# Reading an antibody interface on a bacterial bAvd-like protein

The target is a bAvd-like domain-containing protein from bacteria. The binder is an antibody Fv.

Target sequence: MSYKNSSSKSDHTHTHARAHTHTDSIFDIPIFAKLYEFYKNLSVYILSFPKIKRYTIGQKLDKTTLEIFKNIISAAYISGEQKLPAIEKAITNVNFLKILIRLAKDTKALDNKKYILLEQDLQEIGRMLGGWKKSVSKEGTF

Starting binder sequence: VH: QVQLQESGPGLVKPSQTLSLTCTVSAYSISDFYYWNWIRQHPGKGLEWIGYIDSLGTTEYNPSLKSRVTISRDTSKNQFSLKLSSVTAADTAVYYCARSESLASLASWGQGTTLTVSS VL: DIQMTQSPSSLSASVGDRVTITCRASQNIEKALAWYQQKPGKVPKPLIYSRNKLQSGVPSRFSGSGSGTDFTLTISSLQPEDVATYFCHQVYDFPFTFGAGTKLELK

Computed backbone of the complex, before any changes:
Amino acid sequence: MSYKNSSSKSDHTHTHARAHTHTDSIFDIPIFAKLYEFYKNLSVYILSFPKIKRYTIGQKLDKTTLEIFKNIISAAYISGEQKLPAIEKAITNVNFLKILIRLAKDTKALDNKKYILLEQDLQEIGRMLGGWKKSVSKEGTF
Amino acid sequence: QVQLQESGPGLVKPSQTLSLTCTVSAYSISDFYYWNWIRQHPGKGLEWIGYIDSLGTTEYNPSLKSRVTISRDTSKNQFSLKLSSVTAADTAVYYCARSESLASLASWGQGTTLTVSS
Amino acid sequence: DIQMTQSPSSLSASVGDRVTITCRASQNIEKALAWYQQKPGKVPKPLIYSRNKLQSGVPSRFSGSGSGTDFTLTISSLQPEDVATYFCHQVYDFPFTFGAGTKLELK
């Protein structure tokens, strides 16, 4: 149990998405599973935004999250260090999502509890991506 | 190496305004973190006062909201606490703390004792 | 506000003992619970976040469990350096609140 997300894996002293092998199920990748649950919650919360915010910041939240899915899928099907550009894009988009959910809270589109939940999920996704990046880029790093 | 350092007067008289400053090193106060103030009363537990985030937005403990202001000075890489109309009940050790996630107060300053007494 | 009740308020234990400290929230906080250690004369130090995830550098003898309203910090084999006061902290909703602390001493 190398590191783990909440739905299927990690404990602490370690770790990370391992180097991906050929598998038919993207859902077995812990980062993907965590982001999938994040998106399900986010999509429900966007329905509660004021109408104008739903079609502005809500659409940006949705689009950015879908972009992270695409980045993770790309990284999952590439070998070795060629994964790094996709992983780095995913990290950048997660950091952008962190800004967007703060803006949604500050402009009253997202209430405090929903904001706190999403923020904590994004931080965990960010840690998983950071671990994946480290795993892919290391040359004997422990 | 110290990442967060509180500074303040040590002693304040009742009814005055407490003013504390936290100087941040190793990080920019504009980095995407939460900059918290927490206090610990003598022989008591910890009380979260509030935070200011990288966008300048504040969240305050409702118990102190009418008396508290948290602000930042990006040019000095500092954030500050003002607490008005202090009483002896405000005597405590005051900490600044950085959180990367709302899940944890990851880095704490060393604390500064503030005594409200005549 | 969400009230956090810790028990016991103090306890004594011997080196090697398994130590259990509990924390109860006044409402369901899911897994949004952190633990802090404060040694005598020192600042609080994070131990555990998100109920059961260890902060970096924390010995593996520390663990957290629970969910909802009932949470437990466990030290599997007490060491002399574990003498401290332990605080739970909910981060589920504002204002974030702490338990009153559990003072752990050597017997």

Binder residues carry the prefix H: (heavy chain) or L: (light chain); target residues are called "target". Numbers run sequentially along each chain. No measured affinity lies behind what follows: structures and binding outcomes alike are computed.

## The site

The modelled site is a helical surface, roughly target Ile91 to Arg127. It mixes basic residues (Lys98, Arg102, Lys105, Lys113, Arg127), acidic ones (Glu119, Glu124) and a nonpolar patch around Tyr115 and Ile116. In the starting design, the heavy-chain loops cover the basic stretch and part of the patch, while CDR-L3 covers the rest. Each mutant below is compared with the parent, the best design so far.

## CDR-H2, CDR-H1 and their light-chain partners

The first mutant combines H:p.Glu59Asp in CDR-H2 with L:p.Phe94Leu in CDR-L3. In the parent, H:Glu59 forms a salt bridge with target Lys105, and L:Phe94 lies against target Asn112 and Ile116. In which direction does the pair push binding?

Result: Downward, and by a large margin, in the prediction. The parent stays. Neither new side chain can be placed reliably, so the contacts explain little, and the two effects cannot be separated.

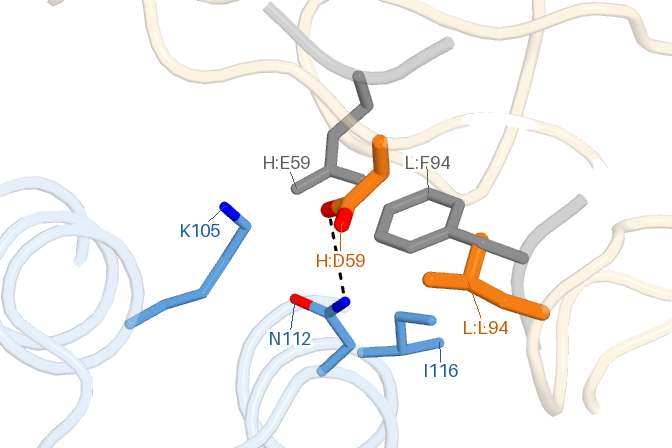
H:p.Glu59Asp and L:p.Phe94Leu near target Lys105, Asn112 and Ile116, with the old side chains gray, the new ones orange and the target's residues blue. Here and below, any dashes link polar atoms that lie close in one sampled model; the text follows the consensus of the predictions, so the two can differ.

Next come H:p.Phe32Tyr in CDR-H1 and L:p.Lys53Pro in CDR-L2. H:Phe32 rests on target Lys98, Ile99 and Arg102; L:Lys53 pairs with target Glu124. Is there reason to worry that these substitutions wreck binding?

Result: Yes, binding is predicted to worsen, and the parent stays. H:Tyr32 moves to target Gly126 and Arg127, with a backbone hydrogen bond to target Gln123. L:Pro53 has no lasting contact. Proline carries no charge, so the lost salt bridge probably contributes, though the pair was tested together.

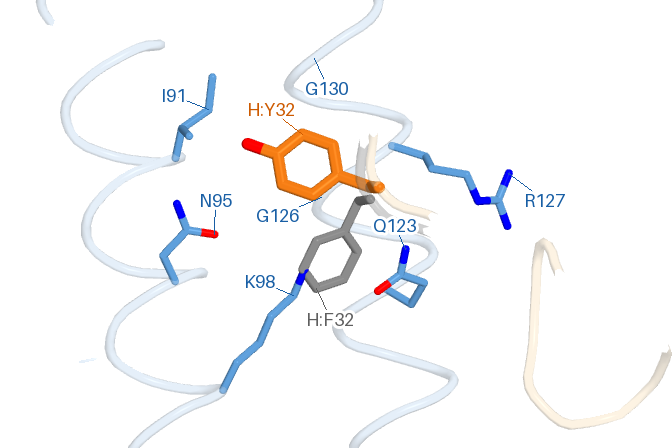
H:p.Phe32Tyr, with the old binder laid onto the new pose, near target Lys98, Gln123, Gly126 and Arg127.

## The tip of CDR-H3

H:Leu102 nestles against target Tyr115, Ile116 and Glu119, and its backbone hydrogen-bonds to Glu119. The substitution is H:p.Leu102His. Does it compromise recognition of the target?

Result: Yes, predicted recognition is badly compromised, and the parent stays. The model finds no trustworthy position for the histidine. A likely reason is polarity: histidine suits a nonpolar patch less well than leucine does.

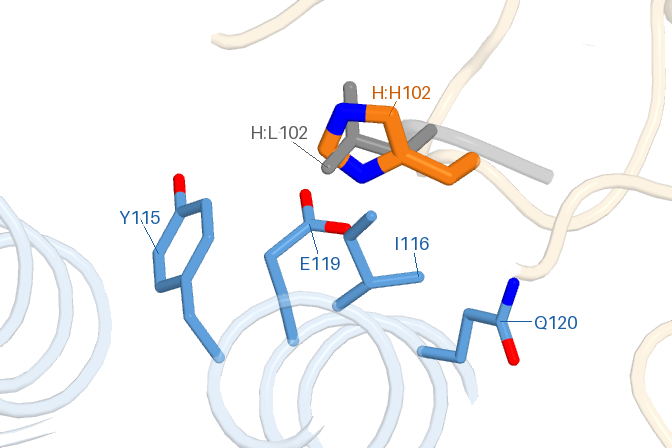
H:p.Leu102His near target Tyr115, Ile116, Glu119 and Gln120.

One position earlier, H:Ser101 sits against target Gln123. The substitution is H:p.Ser101Arg. Could it boost the binder's avidity for the target?

Result: No, it is predicted to reduce binding severely, and the parent stays. The arginine has no dependable placement. It is much larger than serine, and may simply not fit here.

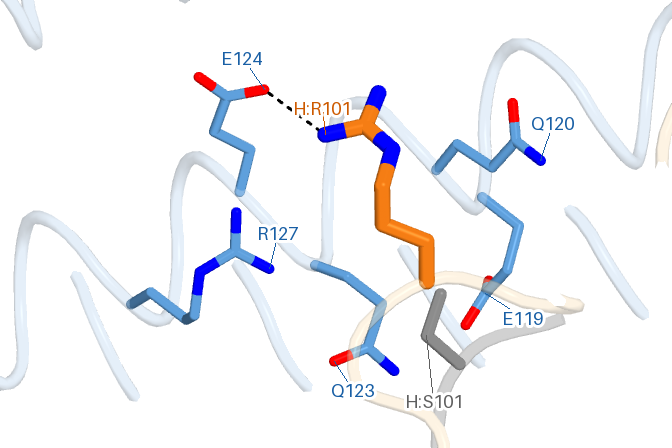
H:p.Ser101Arg near target Gln120, Gln123, Glu124 and Arg127.

## The light-chain loops

In CDR-L3, L:Tyr92 lies on target Lys113. The mutant carries L:p.Tyr92Trp, exchanging one aromatic side chain for a larger one. In which direction does this push binding?

Result: Downward, and far, by prediction. The parent stays. L:Trp92 keeps target Lys113 and adds Leu117, so the contacts do not explain the drop.

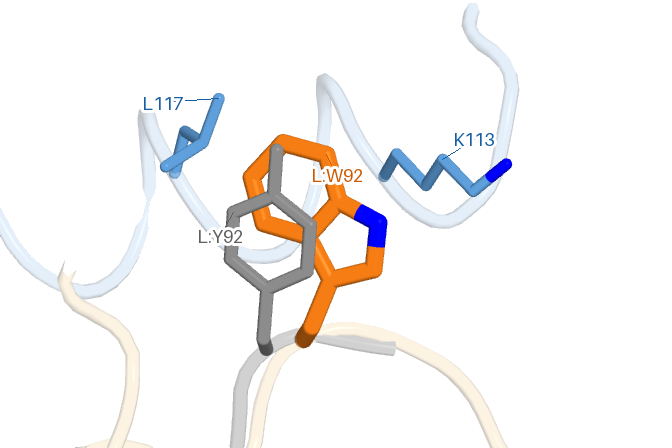
L:p.Tyr92Trp near target Lys113 and Leu117.

In CDR-L1, L:Ala32 only grazes target Gln120. The substitution L:p.Ala32Thr adds a small polar group. Should we worry that it harms binding?

Result: No, it is predicted to enhance binding, and this mutant becomes the new parent. L:Thr32 itself makes only slight contact with target Leu117 and Gln120. Nearby, L:Lys53 now packs against target Glu124 and L:Tyr92 against Leu117; these gains may account for the improvement.

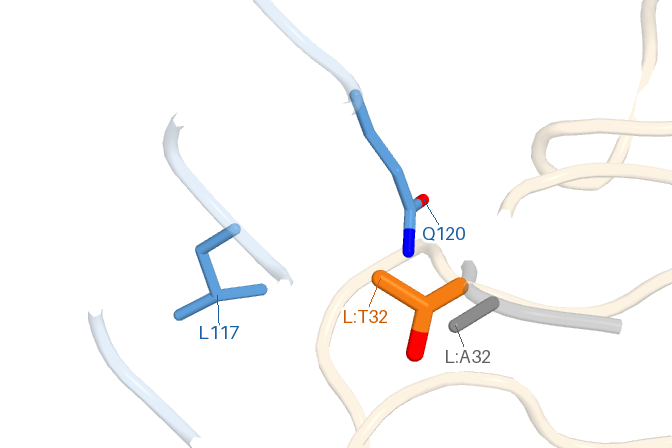
L:p.Ala32Thr near target Leu117 and Gln120.

## CDR-H2 over the basic helix

Three substitutions arrive together: H:p.Leu55Phe and H:p.Thr57Ser in CDR-H2, and H:p.Leu102Phe in CDR-H3. In the parent, H:Leu55 just reaches target Arg102, H:Thr57 hydrogen-bonds to target Asp106, and H:Leu102 covers target Tyr115, Ile116 and Glu119. Do they compromise recognition?

Result: Yes, recognition is predicted to be worse, and the parent stays. H:Phe55 gains packing on target Ile99 and Arg102, and H:Phe102 adds Gln120. However, H:Ser57 hardly meets Asp106, and H:Tyr34 loses its hydrogen bond to Glu119. Those polar losses may outweigh the added aromatic surface; no single substitution can be blamed.

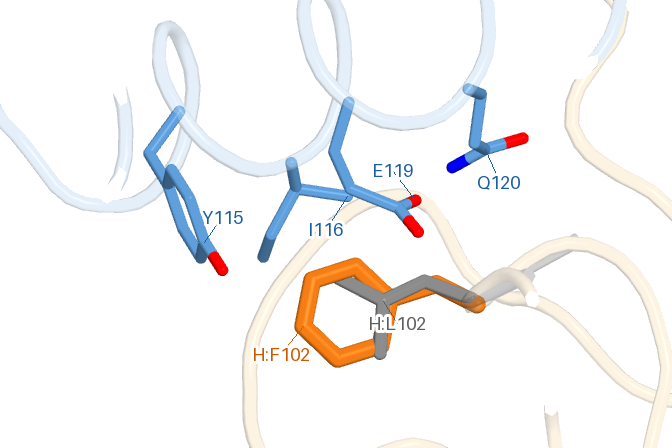
H:p.Leu102Phe near target Tyr115, Ile116, Glu119 and Gln120.

The next mutant keeps to CDR-H2: H:p.Asp53Glu, H:p.Thr57Ser and H:p.Glu59Asp. H:Asp53 lightly meets target Arg102, H:Thr57 hydrogen-bonds to target Asp106, and H:Glu59 pairs with target Lys105. Could the trio boost avidity?

Result: Yes, it is predicted to boost binding, and this mutant becomes the new parent. H:Glu53 now packs on target Arg102, H:Ser57 keeps its hydrogen bond, and H:Asp59 forms salt bridges with both Arg102 and Lys105. H:Tyr51 gains a hydrogen bond to Arg102, while H:Tyr34 and H:Ser54 lose theirs. Wider pairing of acid with base is a plausible reason, but the three are not separated.

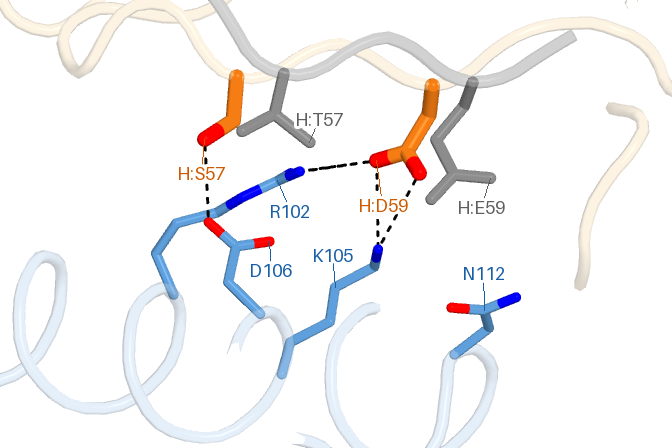
H:p.Glu59Asp and H:p.Thr57Ser near target Arg102, Lys105 and Asp106.

## Across both chains

This mutant joins H:p.Glu100Ser in CDR-H3 to L:p.Asp93Trp in CDR-L3. The backbone of H:Glu100 hydrogen-bonds to target Gln123; L:Asp93 lies on target Lys113. In which direction do they push binding?

Result: Downward, with a large predicted loss. The parent stays. H:Ser100 only skims target Glu119 and Gln123, while L:Trp93 covers Asn112 and Lys113. H:Phe32 gains Asn95, but H:Glu53 leaves Arg102, H:Ser57 loses its bond to Asp106, and L:Tyr92 leaves Leu117. These scattered losses may matter more than the tryptophan's added surface; the pair is not separated.

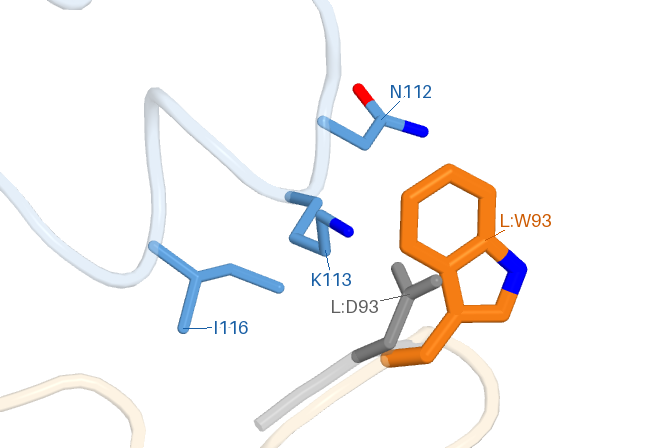
L:p.Asp93Trp near target Asn112, Lys113 and Ile116.

In CDR-H1, H:Tyr34 hydrogen-bonds to target Tyr115 and Glu119 and packs on Glu119. H:p.Tyr34Phe removes only the hydroxyl. Is there cause to worry about binding?

Result: No, it seems to leave predicted binding about level, and the parent stays. H:Phe34 keeps its packing on Glu119 but loses both hydrogen bonds. H:Phe32 gains contact with target Asn95 and Lys98, which may compensate.

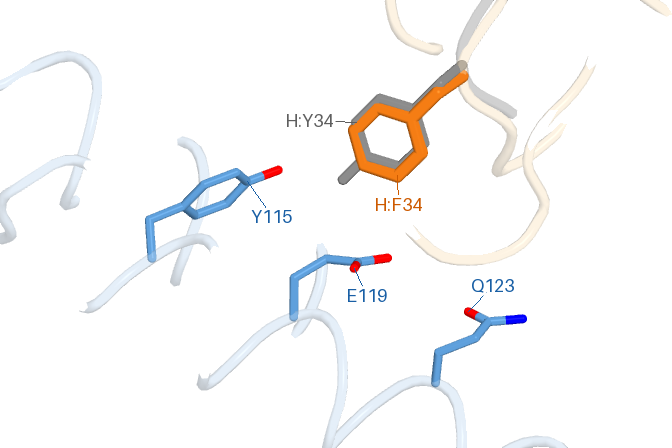
H:p.Tyr34Phe near target Tyr115, Glu119 and Gln123.

Three loops change next: H:p.Glu53Ala, H:p.Ser101Arg and L:p.Phe94Trp. H:Glu53 packs on target Arg102, H:Ser101 on Gln123, and L:Phe94 on Asn112 and Ile116. Do these substitutions compromise recognition?

Result: Yes, severely, by prediction, and the parent stays. None of the new side chains has a reliable position. H:p.Ser101Arg alone was already predicted to be very harmful in an earlier parent, so it may contribute; the shares of the other two remain unknown.

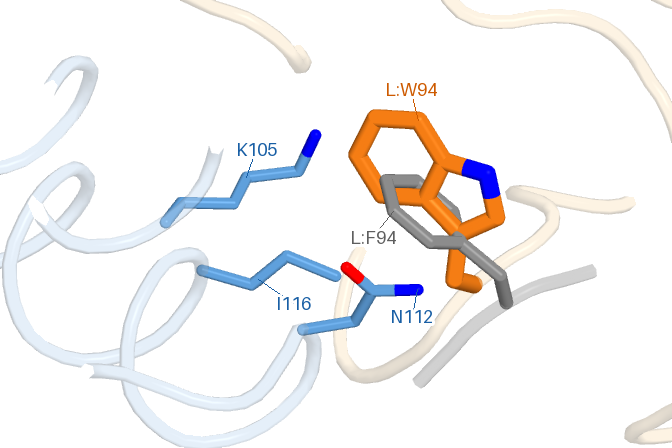
L:p.Phe94Trp near target Lys105, Asn112 and Ile116.

## Charge and bulk around the binding loops

H:Leu55 packs on target Arg102. The substitution H:p.Leu55Asp puts an acid near that base. Could it boost avidity?

Result: No, it is predicted to reduce binding greatly, and the parent stays. H:Asp55 settles on no target residue. H:Glu53 gains a salt bridge with Arg102, but H:Tyr51 loses its hydrogen bond there and H:Ser57 loses the one to Asp106. Loss of leucine's nonpolar surface is a likely cause.

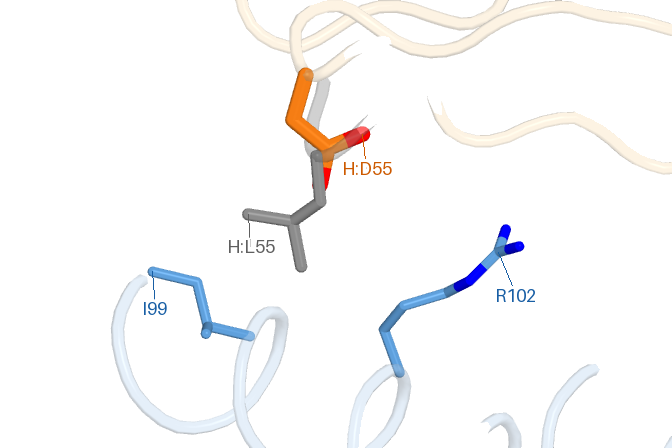
H:p.Leu55Asp near target Ile99 and Arg102.

The next mutant combines H:p.Ala103Ile, L:p.Thr32Arg and L:p.Lys53Arg. H:Ala103 packs on target Gln120, L:Thr32 lightly meets Leu117 and Gln120, and L:Lys53 pairs with Glu124. In which direction do they push binding?

Result: Downward, by prediction, and the parent stays. H:Ile103 still covers Gln120, L:Arg32 packs on Leu117 and hydrogen-bonds to Gln120, and L:Arg53 keeps the salt bridge. Elsewhere, H:Phe32 gains Asn95 and the H:Leu102 backbone bonds to Gln120, while L:Tyr92 leaves Leu117. The contacts mostly look favorable, so they do not explain the decline.

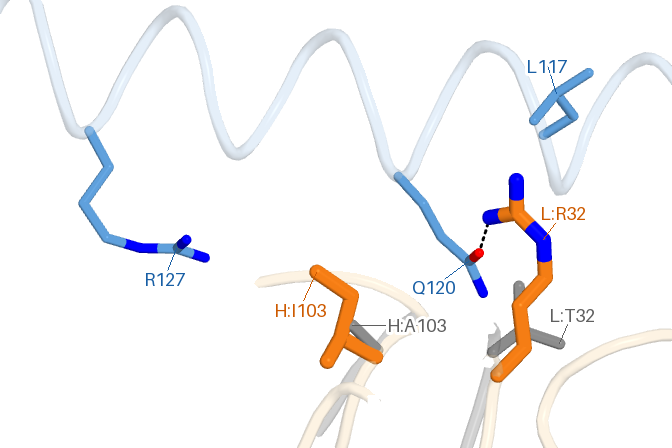
L:p.Thr32Arg and H:p.Ala103Ile near target Leu117, Gln120 and Arg127.

Now H:p.Tyr34Thr in CDR-H1 joins H:p.Ser57Met in CDR-H2. H:Tyr34 hydrogen-bonds to target Tyr115 and Glu119; H:Ser57 hydrogen-bonds to Asp106. Should we worry about losing these?

Result: No, binding is predicted to improve, and this mutant becomes the new parent. The modelled pose shifts. H:Thr34 hardly meets Gln123, but H:Met57 packs on Lys98 and Arg102, and H:Phe32 reaches Ile91, Val94 and Asn95 while leaving Ile99. H:Tyr51 and H:Glu53 lose contacts with Arg102. Greater nonpolar packing may explain the gain, which belongs to the pair.

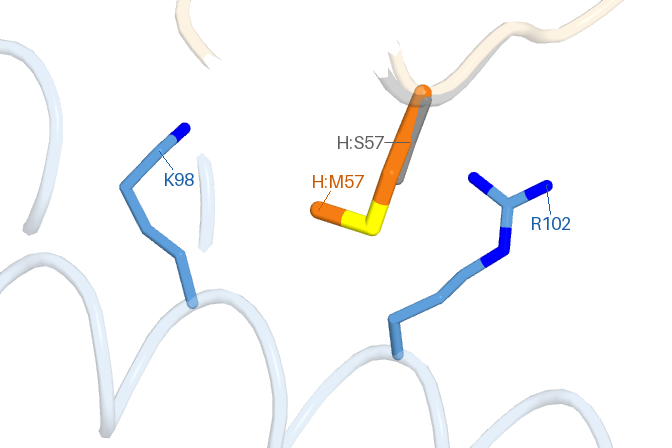
H:p.Ser57Met, with the old binder laid onto the new pose, near target Lys98 and Arg102.

H:p.Asp59Ser and H:p.Ser101Asp come as another pair. H:Asp59 forms salt bridges with target Arg102 and Lys105; H:Ser101 hydrogen-bonds to Arg127. Do they compromise recognition?

Result: No, predicted recognition is about unchanged, and the parent stays. H:Ser59 barely meets Arg102. H:Asp101 forms a salt bridge with Arg127 and a backbone hydrogen bond to Gln120, but lies near the like-charged Glu124. One acid's gain may offset the other's loss.

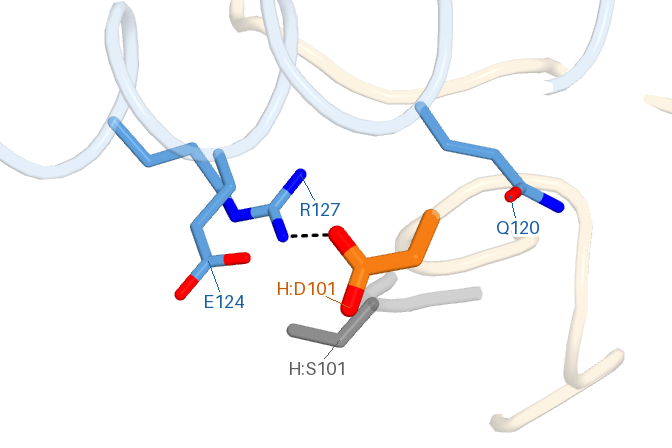
H:p.Ser101Asp near target Gln120, Glu124 and Arg127.

L:Phe94 packs on target Asn112, Tyr115 and Ile116. The substitution is L:p.Phe94His. Could it boost avidity?

Result: No, predicted binding likely stays about level, and the parent stays. L:His94 keeps Ile116, loses Tyr115 and hydrogen-bonds to Asn112, as does L:Asp93. The new polar contacts may make up for lost nonpolar packing.

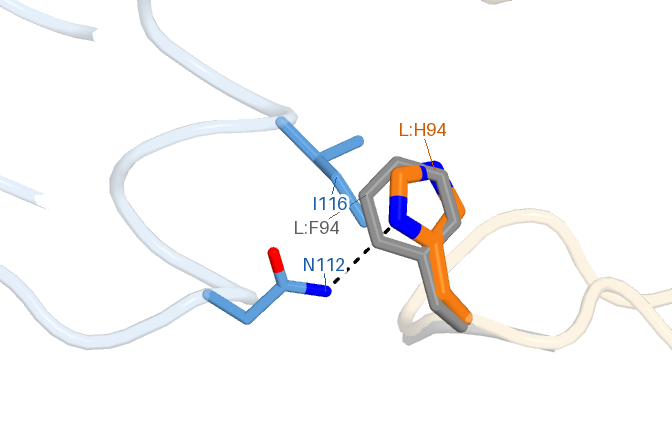
L:p.Phe94His, with the old binder laid onto the new pose, near target Asn112 and Ile116.

## The best design

The best design overall is the H:p.Tyr34Thr and H:p.Ser57Met mutant, which also carries H:p.Asp53Glu, H:p.Glu59Asp and L:p.Ala32Thr. It is predicted to bind far better than the start.

Best binder sequence: VH: QVQLQESGPGLVKPSQTLSLTCTVSAYSISDFYTWNWIRQHPGKGLEWIGYIESLGMTDYNPSLKSRVTISRDTSKNQFSLKLSSVTAADTAVYYCARSESLASLASWGQGTTLTVSS VL: DIQMTQSPSSLSASVGDRVTITCRASQNIEKTLAWYQQKPGKVPKPLIYSRNKLQSGVPSRFSGSGSGTDFTLTISSLQPEDVATYFCHQVYDFPFTFGAGTKLELK

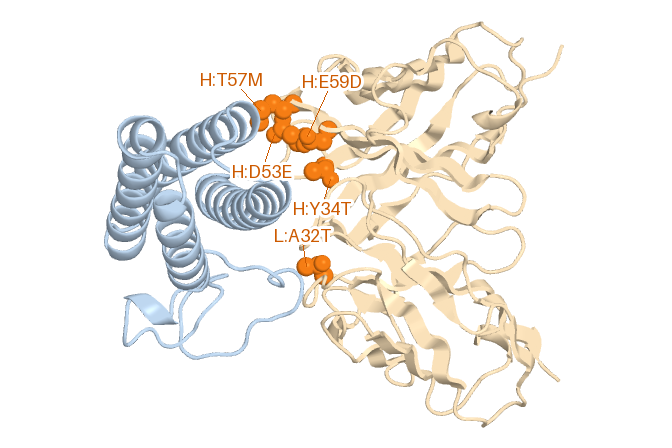
The whole complex, with the target pale blue, the binder pale orange and the side chains that differ from the start shown as orange spheres.

## What this target wants from a binder

The predictions favor a nonpolar core edged with acids. In the best model, H:Phe32 touches target residues from Ile91 to Arg127, with H:Leu55 and H:Met57 both packing on Lys98. Position 55 favors a nonpolar side chain: aspartate alone is predicted to be very costly, while phenylalanine was tried only in a losing group. H:Leu102 likewise favors staying nonpolar, since histidine fares badly.

Acids suit the basic stretch. H:Glu53 pairs with target Lys98, and H:Asp59 with Arg102 and Lys105. Yet H:Asp59 also appeared in a losing pair, and its loss was tolerated alongside H:Asp101, so its value depends on context.

H:101 favors a small side chain that can meet target Arg127; arginine is best avoided. In the light chain, L:Tyr92 is better kept than enlarged to tryptophan. L:94 accepts phenylalanine or histidine, while leucine and tryptophan appeared only in losing combinations. L:Thr32 is favored over alanine, and L:Lys53 is a sensible partner for target Glu124, though keeping that charge did not rescue every mutant.